Mutations in a minibinder against lipid A 3-O-deacylase

The target is lipid A 3-O-deacylase from Alphaproteobacteria.

Target sequence: MKHANFLRRWAHGGAAAALAAALGGHAQAQELRVGVGYSPHEPEVGSSVIVEYLFPPASALKAIGAPRPFVSTQLSLDGYTNYAQGGLIWRFERQKTYLDLGAGVAVHDGSLYLPRPEAGVSHEENLRRRAARDEYIEFDKRWVFHATFAVGYRLNERWAVELEGQHWSNGQFSSDTHDGADSLGLRAAYRF

Starting binder sequence: ARREIEDIYYDVKRAGKPARYWRELLDDLEVMLDQDLTEEQLQIDLVYARRKLKAVERNEILSLGFKAVVVIVVGGYVYFNYIAPGAL

Computed backbone of the complex, before any changes:
């Protein structure tokens, strides 16, 4: 049996993080975070829902600040690209507030190719091609880099509210098509 | 109409950021303008080009605004909690 290395590594990472949470034991519990985001600039201007599971700090990664692993998904409400991501979040806490800075990798179901205008193509079709490229994002690959931040305020021991941002980029590997996607939103976080 | 489209093309090039996204747009507009178009088709392209110039300008402002929000939120948190605690 051969493993799909990417998917199997995330499955093993998820299991290891859950075990680390059970063993790590400080007063830093797991969190479920649910919210809505808005992508303000073309392409794919619209709204989305984000659901995120935040693991406790990974003691195995103490040398780099014991970040918290996370997995999340962002689902478009407008028929645009959906994302599923995982990575690491470094949390900085002060009293009832915190700052999360995170990075990872996402997979998406968006377009890998959108036709461009061509000289031998009808004017009507070239206009349709331009309209599609105005509206939809094109990533070169099914995976993208992911970065995120959040600032949160704890309402009590269980609940917090957050201002959050998301960024997805294919980097500079090969793409001439865009600088990536952005989302800014609000979340409720439940610690359990 | 062609000259007007070419003038809009120049304005997009000057106003757009040097990112590859605007280069792609400009290349596409050039391909479309290089077709053997009727005057009706040129008017359609002119309407599109005018709308797109406004969208380019708006997108630059919104992209800068998003970056400003990130800097203000993250920088403000760091400043008021770690650099100058109690300044609030």

All structures and outcomes described here are computed predictions rather than measurements, and real binding may differ.

The first candidate carries Q35V, D45G and Y77F, and is expected to be a much weaker binder than the starting sequence. Loop residue 35 loses hydrogen bonds to target Val121 and Asn126, while Gly45 releases target His123. Phe77 still packs against target Thr97 to Leu99 but lacks tyrosine's hydrogen-bonding hydroxyl. These polar losses may matter in combination.

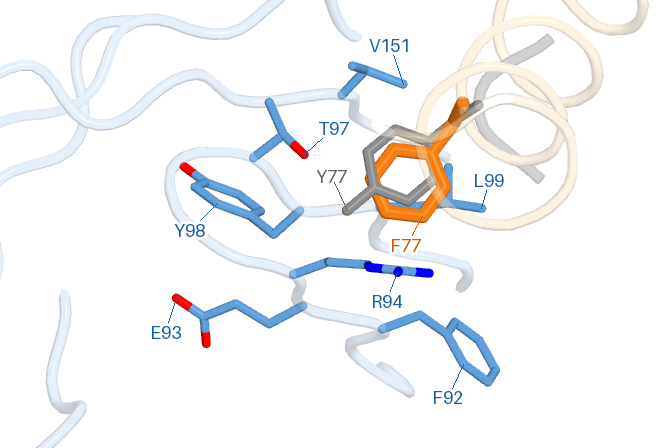
Y77F beside target Phe92, Arg94 and Thr97, with the old side chain gray, the new one orange and target residues blue. Here and below, any dashes link polar atoms that lie close in one sampled model; the text counts only contacts that most of the models share.

With D28Y and V31G, both in helix 2, the starting sequence is expected to become a far weaker binder. Tyr28 rests on target Arg130 without aspartate's salt bridges to it and to Arg116. Neither mutated position still touches target Pro117, which suggests a looser hold on that loop.

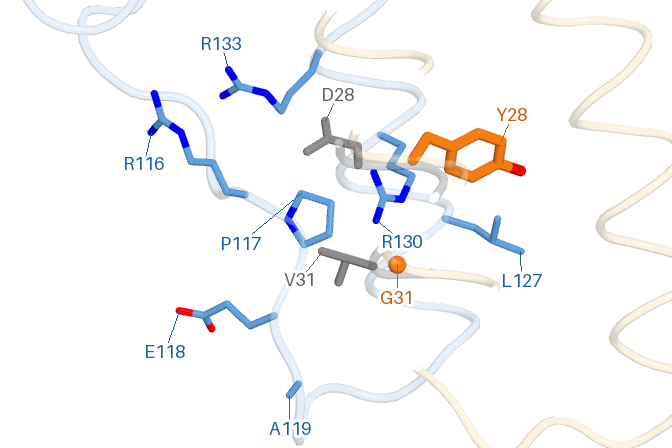
D28Y and V31G near target Arg116, Pro117, Glu118 and Arg130.

R20Y, S63R and N81F together are expected to give a stronger binder, which becomes the parent sequence for further mutations. Arg20 scarcely reached the target, whereas Tyr20 lies against its loop from Asp176 to His178. Arg63 leans on target His41 and hydrogen-bonds to the Glu42 backbone. Phe81 makes the same contacts as asparagine, so the gain probably comes from positions 20 and 63.

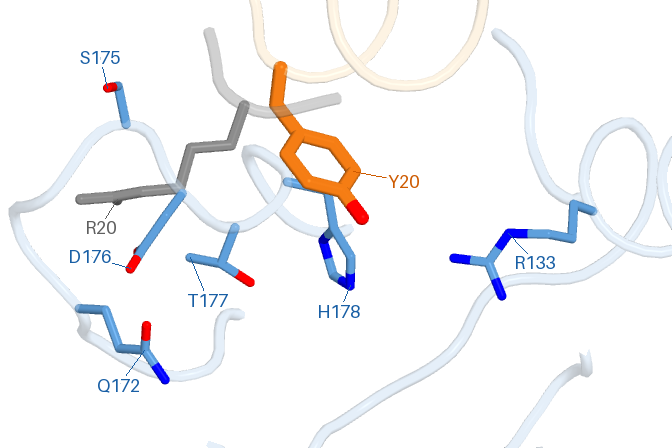
R20Y beside target Asp176, Thr177 and His178.

The next candidate combines Y48K, R63N, V70F and F81N, and is expected to be a weaker binder than the parent sequence. Lys48 trades tyrosine's packing and hydrogen bonds with target Arg130 and Asp134 for contact with Leu127, and Asn63 loses the bond to target Glu42. Positions 70 and 81 keep their partners, making the other mutations the likelier causes.

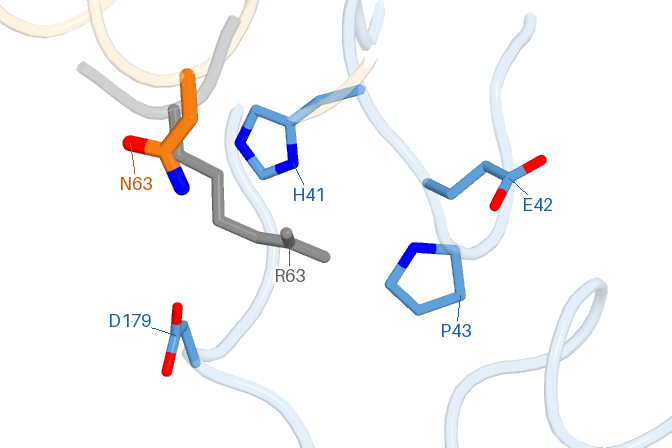
R63N beside target His41 and Glu42.

For F66M with Y77M, the expectation is a much weaker binder. Phe66 lay against target Asp182 and Leu184, and Tyr77 both packed and hydrogen-bonded around target Thr97. Neither methionine finds a stable partner, suggesting that flexible chains cannot replace this pair of rings on helix 3.

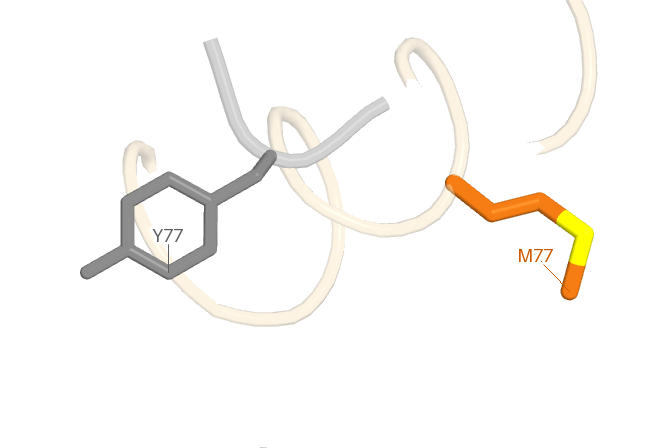
Y77M, with the old binder laid onto the new pose.

A candidate with D27Y, V31E, R63P and V73E is expected to be a far weaker binder. Tyr27 reaches target Arg116 and Glu31 pairs with target Arg130, but the pose shifts and positions 63 and 73 disengage. Proline probably distorts helix 3, and glutamate seems ill suited to the hydrophobic target residues Phe149 and Val151 that Val73 covered.

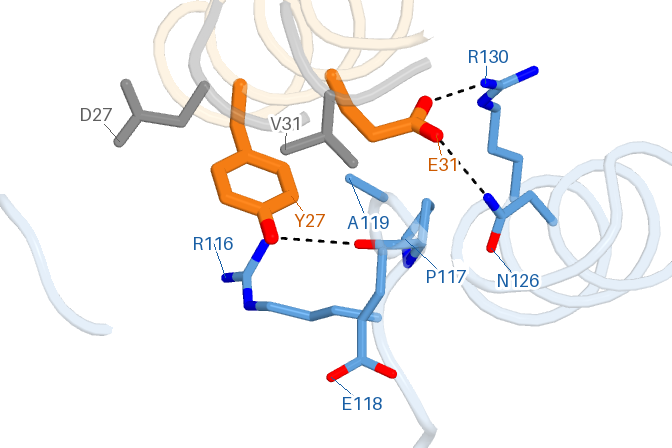
V31E and D27Y near target Arg116, Pro117 and Arg130, with the old binder laid onto the new pose.

Introducing D28W, V31Y and N59K is expected to yield a weaker binder. Tyr31 adds hydrogen bonds to target Glu118 and Asn126, and Lys59 pairs with target Asp179. However, position 28 gives up its salt bridges, and binder Glu24 also loses its bridge to target Arg130. Leaving that charge less compensated may outweigh the additions.

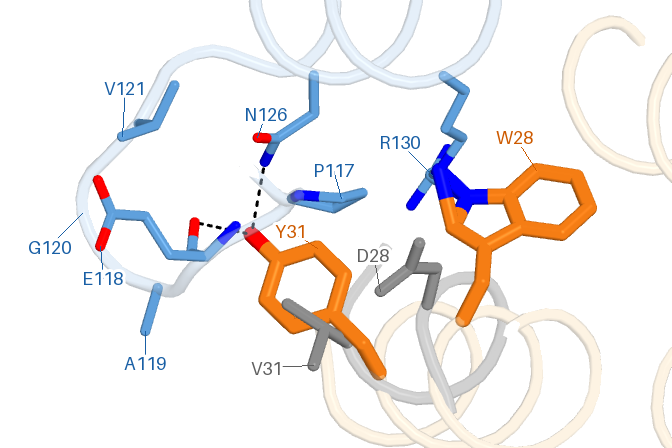
V31Y and D28W near target Glu118, Asn126 and Arg130.

E24D, D28W and F66D leave the expected binding strength about unchanged. In a shifted pose, Asp66 exchanges packing for hydrogen bonds to target His167 and Ser169. Trp28 again forms no salt bridge, but here Asp24 stays paired with target Arg130 and Arg133, which may soften the loss. The parent sequence is retained.

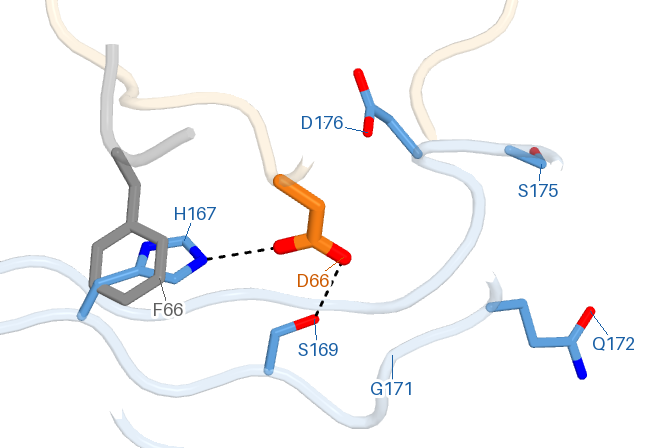
F66D near target His167 and Ser169, with the old binder laid onto the new pose.

The combination D34N, R63N, Y77F and F81N is expected to be a stronger binder and becomes the parent sequence. Asn34 only grazes target Ala119, and Asn63 hydrogen-bonds to target His41 instead of Glu42. Phe77 keeps only packing contacts, while Asn81 supplies a hydrogen bond to target Thr97. Binder Tyr20 gains bonds to target Arg116, Arg133 and Asp179, so the benefit may be partly indirect.

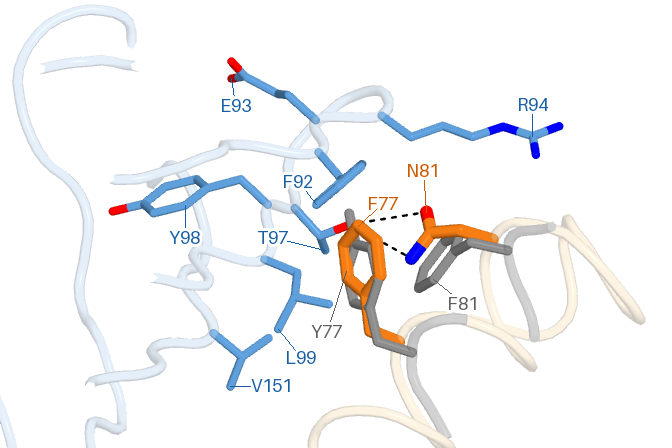
Y77F and F81N beside target Phe92, Arg94 and Thr97.

With Y21Q, Y48Q and N63D, the candidate is expected to be neither a stronger nor a weaker binder, and is not carried forward. Position 21 remains peripheral, Gln48 keeps target Arg130 but loses Asp134, and Asp63 approaches the like charge of target Asp182. A new hydrogen bond from binder Arg58 to target Pro40 may help offset these costs.

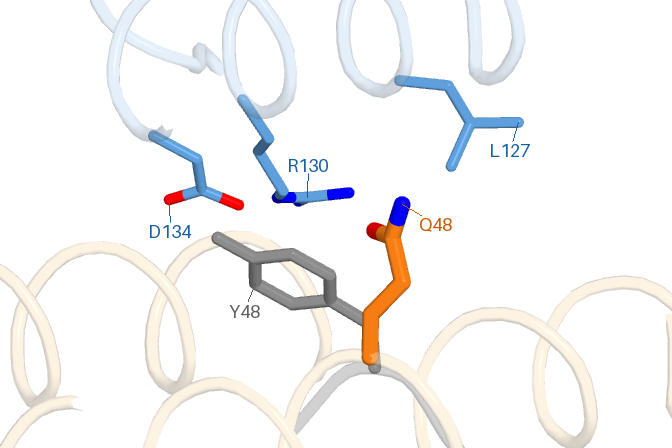
Y48Q beside target Leu127, Arg130 and Asp134.

Y20H, Q41E and N63F are expected to produce a much weaker binder. The smaller His20 merely brushes the target loop that tyrosine covered and makes no bonds to target Arg116 or Arg133. Glu41 and Phe63 touch target His123 and His41, respectively, without the former hydrogen bonds. Losing the tyrosine network is plausibly the main cost.

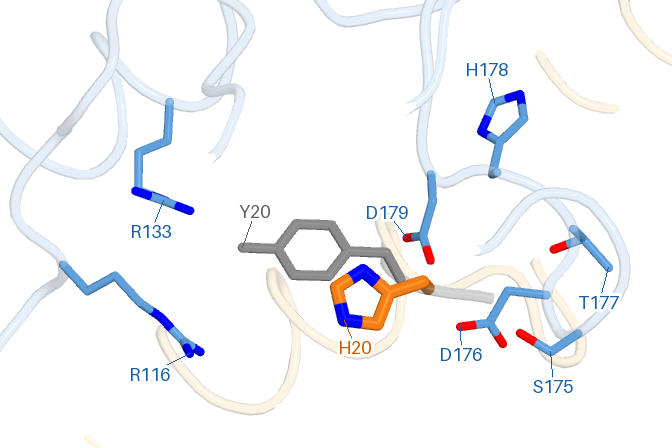
Y20H near target Arg116, Arg133 and Ser175 to Asp179.

A candidate bearing Q35S, D45S and N59Q is expected to bind about as well as the parent sequence, which stays in place. The short serines give up bonds to target Ala119, Val121, His123, Asn126 and Arg130, while Gln59 preserves the bond to the target Glu42 backbone. The polar contacts at positions 35 and 45 thus appear dispensable in this background.

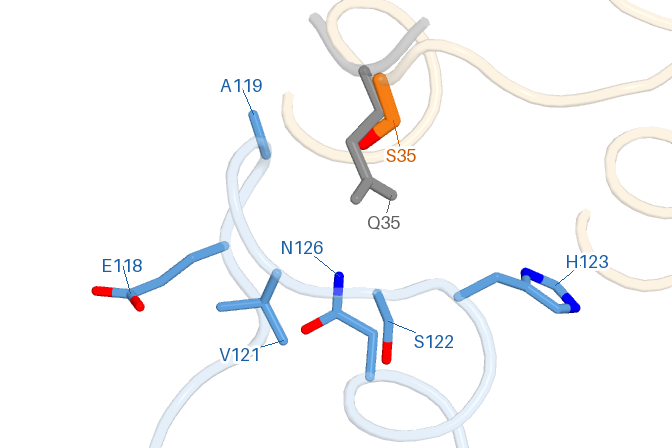
Q35S near target Ala119, Val121 and Asn126.

When Y20H, L25Q and F77Y are combined, a far weaker binder is expected. Gln25 gains a hydrogen bond to target Arg130, but His20 again only skims its target loop, the binder shifts, and Tyr77 has no stable partner where phenylalanine packed. This suggests that Tyr20 helps hold the whole binder in register.

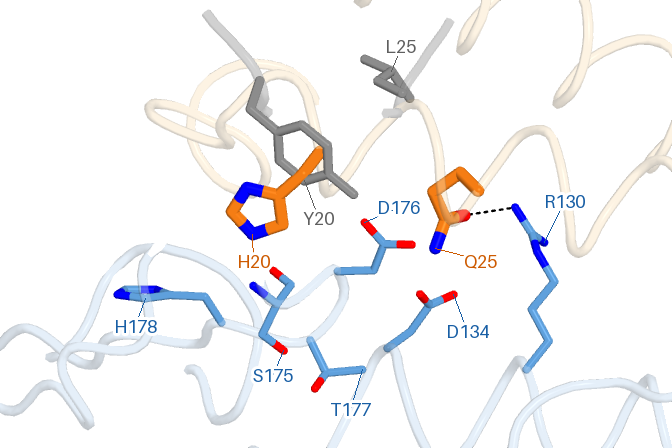
Y20H and L25Q near target Arg130 and Ser175 to His178, with the old binder laid onto the new pose.

The set Y20K, Q35V, Q41S and V74F is expected to make a much weaker binder. The replaced residues engaged separate target patches, around Asp176, Ala119, His123 and Leu99. The candidate cannot be placed reliably on the target, so no new contacts are available to explain the result.

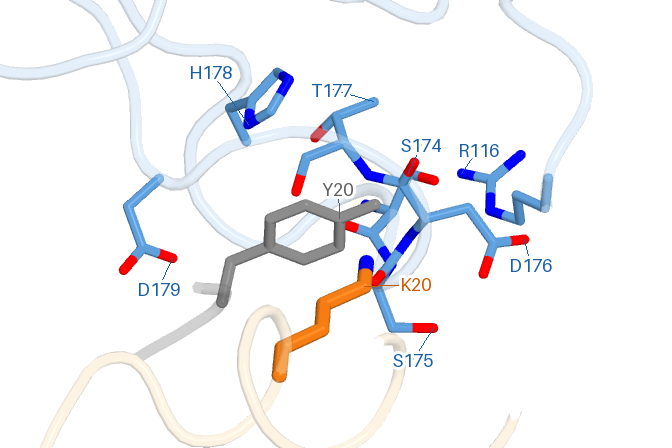
Y20K near target Arg116 and Ser174 to Asp179, with the variant laid onto the earlier design's pose.

Pairing R58G with Y82H is expected to give a far weaker binder. Gly58 loses the salt bridge to target Glu42, and His82 largely withdraws from target Arg94. Binder Tyr20 also loses hydrogen bonds, perhaps because glycine loosens helix 3 and alters how the binder sits.

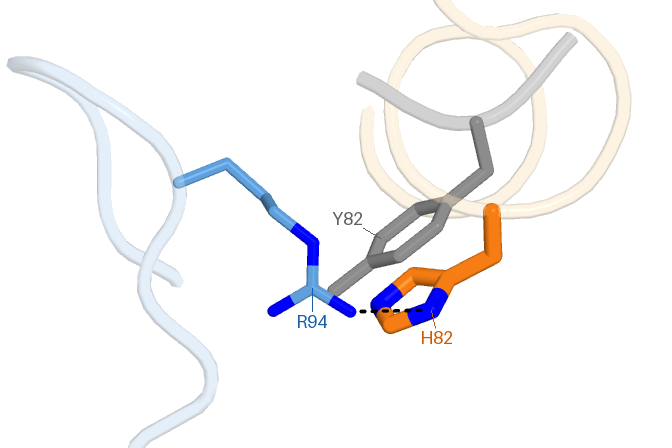
Y82H beside target Arg94.

With N63R and F77Y, the candidate is expected to be a stronger binder and becomes the parent sequence. Arg63 packs against target His41 and Asp179 and regains the Glu42 backbone bond. Tyr77 adds hydrogen bonds to target Phe92, Arg94 and Thr97 to its ring packing. Either mutation may contribute, and the contrast with the His20 candidate carrying F77Y suggests that Tyr77 needs a suitable pose.

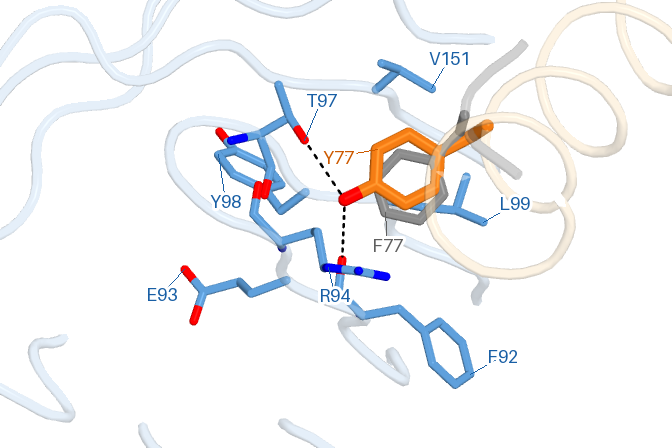
F77Y beside target Phe92, Arg94 and Thr97 to Leu99.

Y20R, A55W and R63S are expected to result in a much weaker binder. Arg20 keeps none of tyrosine's contacts, the bulky Trp55 finds no lasting partner, and Ser63 touches target His41 without bonding to Glu42. The loss probably reflects the return of positions 20 and 63 to their starting residues.

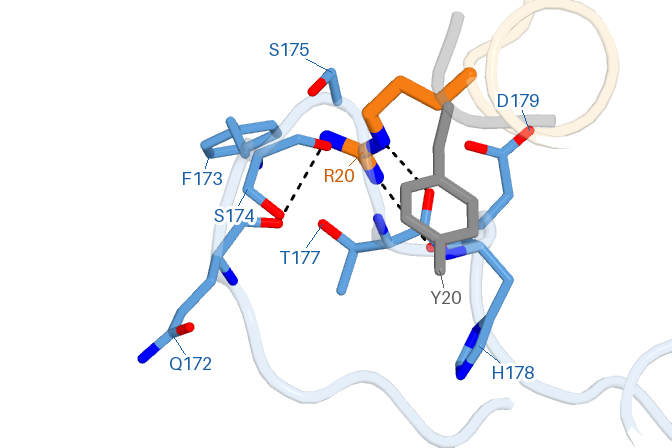
Y20R near target Ser175, Thr177, His178 and Asp179.

The best design overall is the candidate made by N63R and F77Y. It differs from the start by R20Y, D34N and S63R, has a confidently predicted interface, and is expected to be a much stronger binder.

Final binder sequence: ARREIEDIYYDVKRAGKPAYYWRELLDDLEVMLNQDLTEEQLQIDLVYARRKLKAVERNEILRLGFKAVVVIVVGGYVYFNYIAPGAL

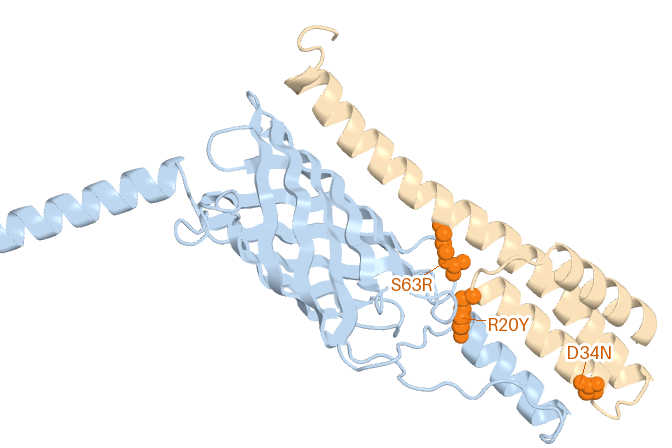
The final complex, with the target pale blue, the binder pale orange and side chains that differ from the start as orange spheres.

The predictions favor tyrosine at binder position 20, with its ring against target Asp176 to His178 and hydrogen bonds to target Arg116 and Arg133. They also favor acidic residues at positions 24 or 28 facing the target's arginines. Along helix 3, the preferred binder has Arg58 and Arg63 near target His41 and Glu42, valines at 69, 70, 73 and 74 against the hydrophobic strands, and tyrosines at 77 and 82. Asn63 and Phe77 are workable alternatives, and positions 35, 45, 48 and 66 tolerate some polar replacements.

The predictions disfavor candidates with histidine, lysine or arginine at 20, methionines at 66 and 77, a charge at 73, or glycine or proline within the contacting helices. Because every candidate combines mutations, these preferences for individual positions remain inferences.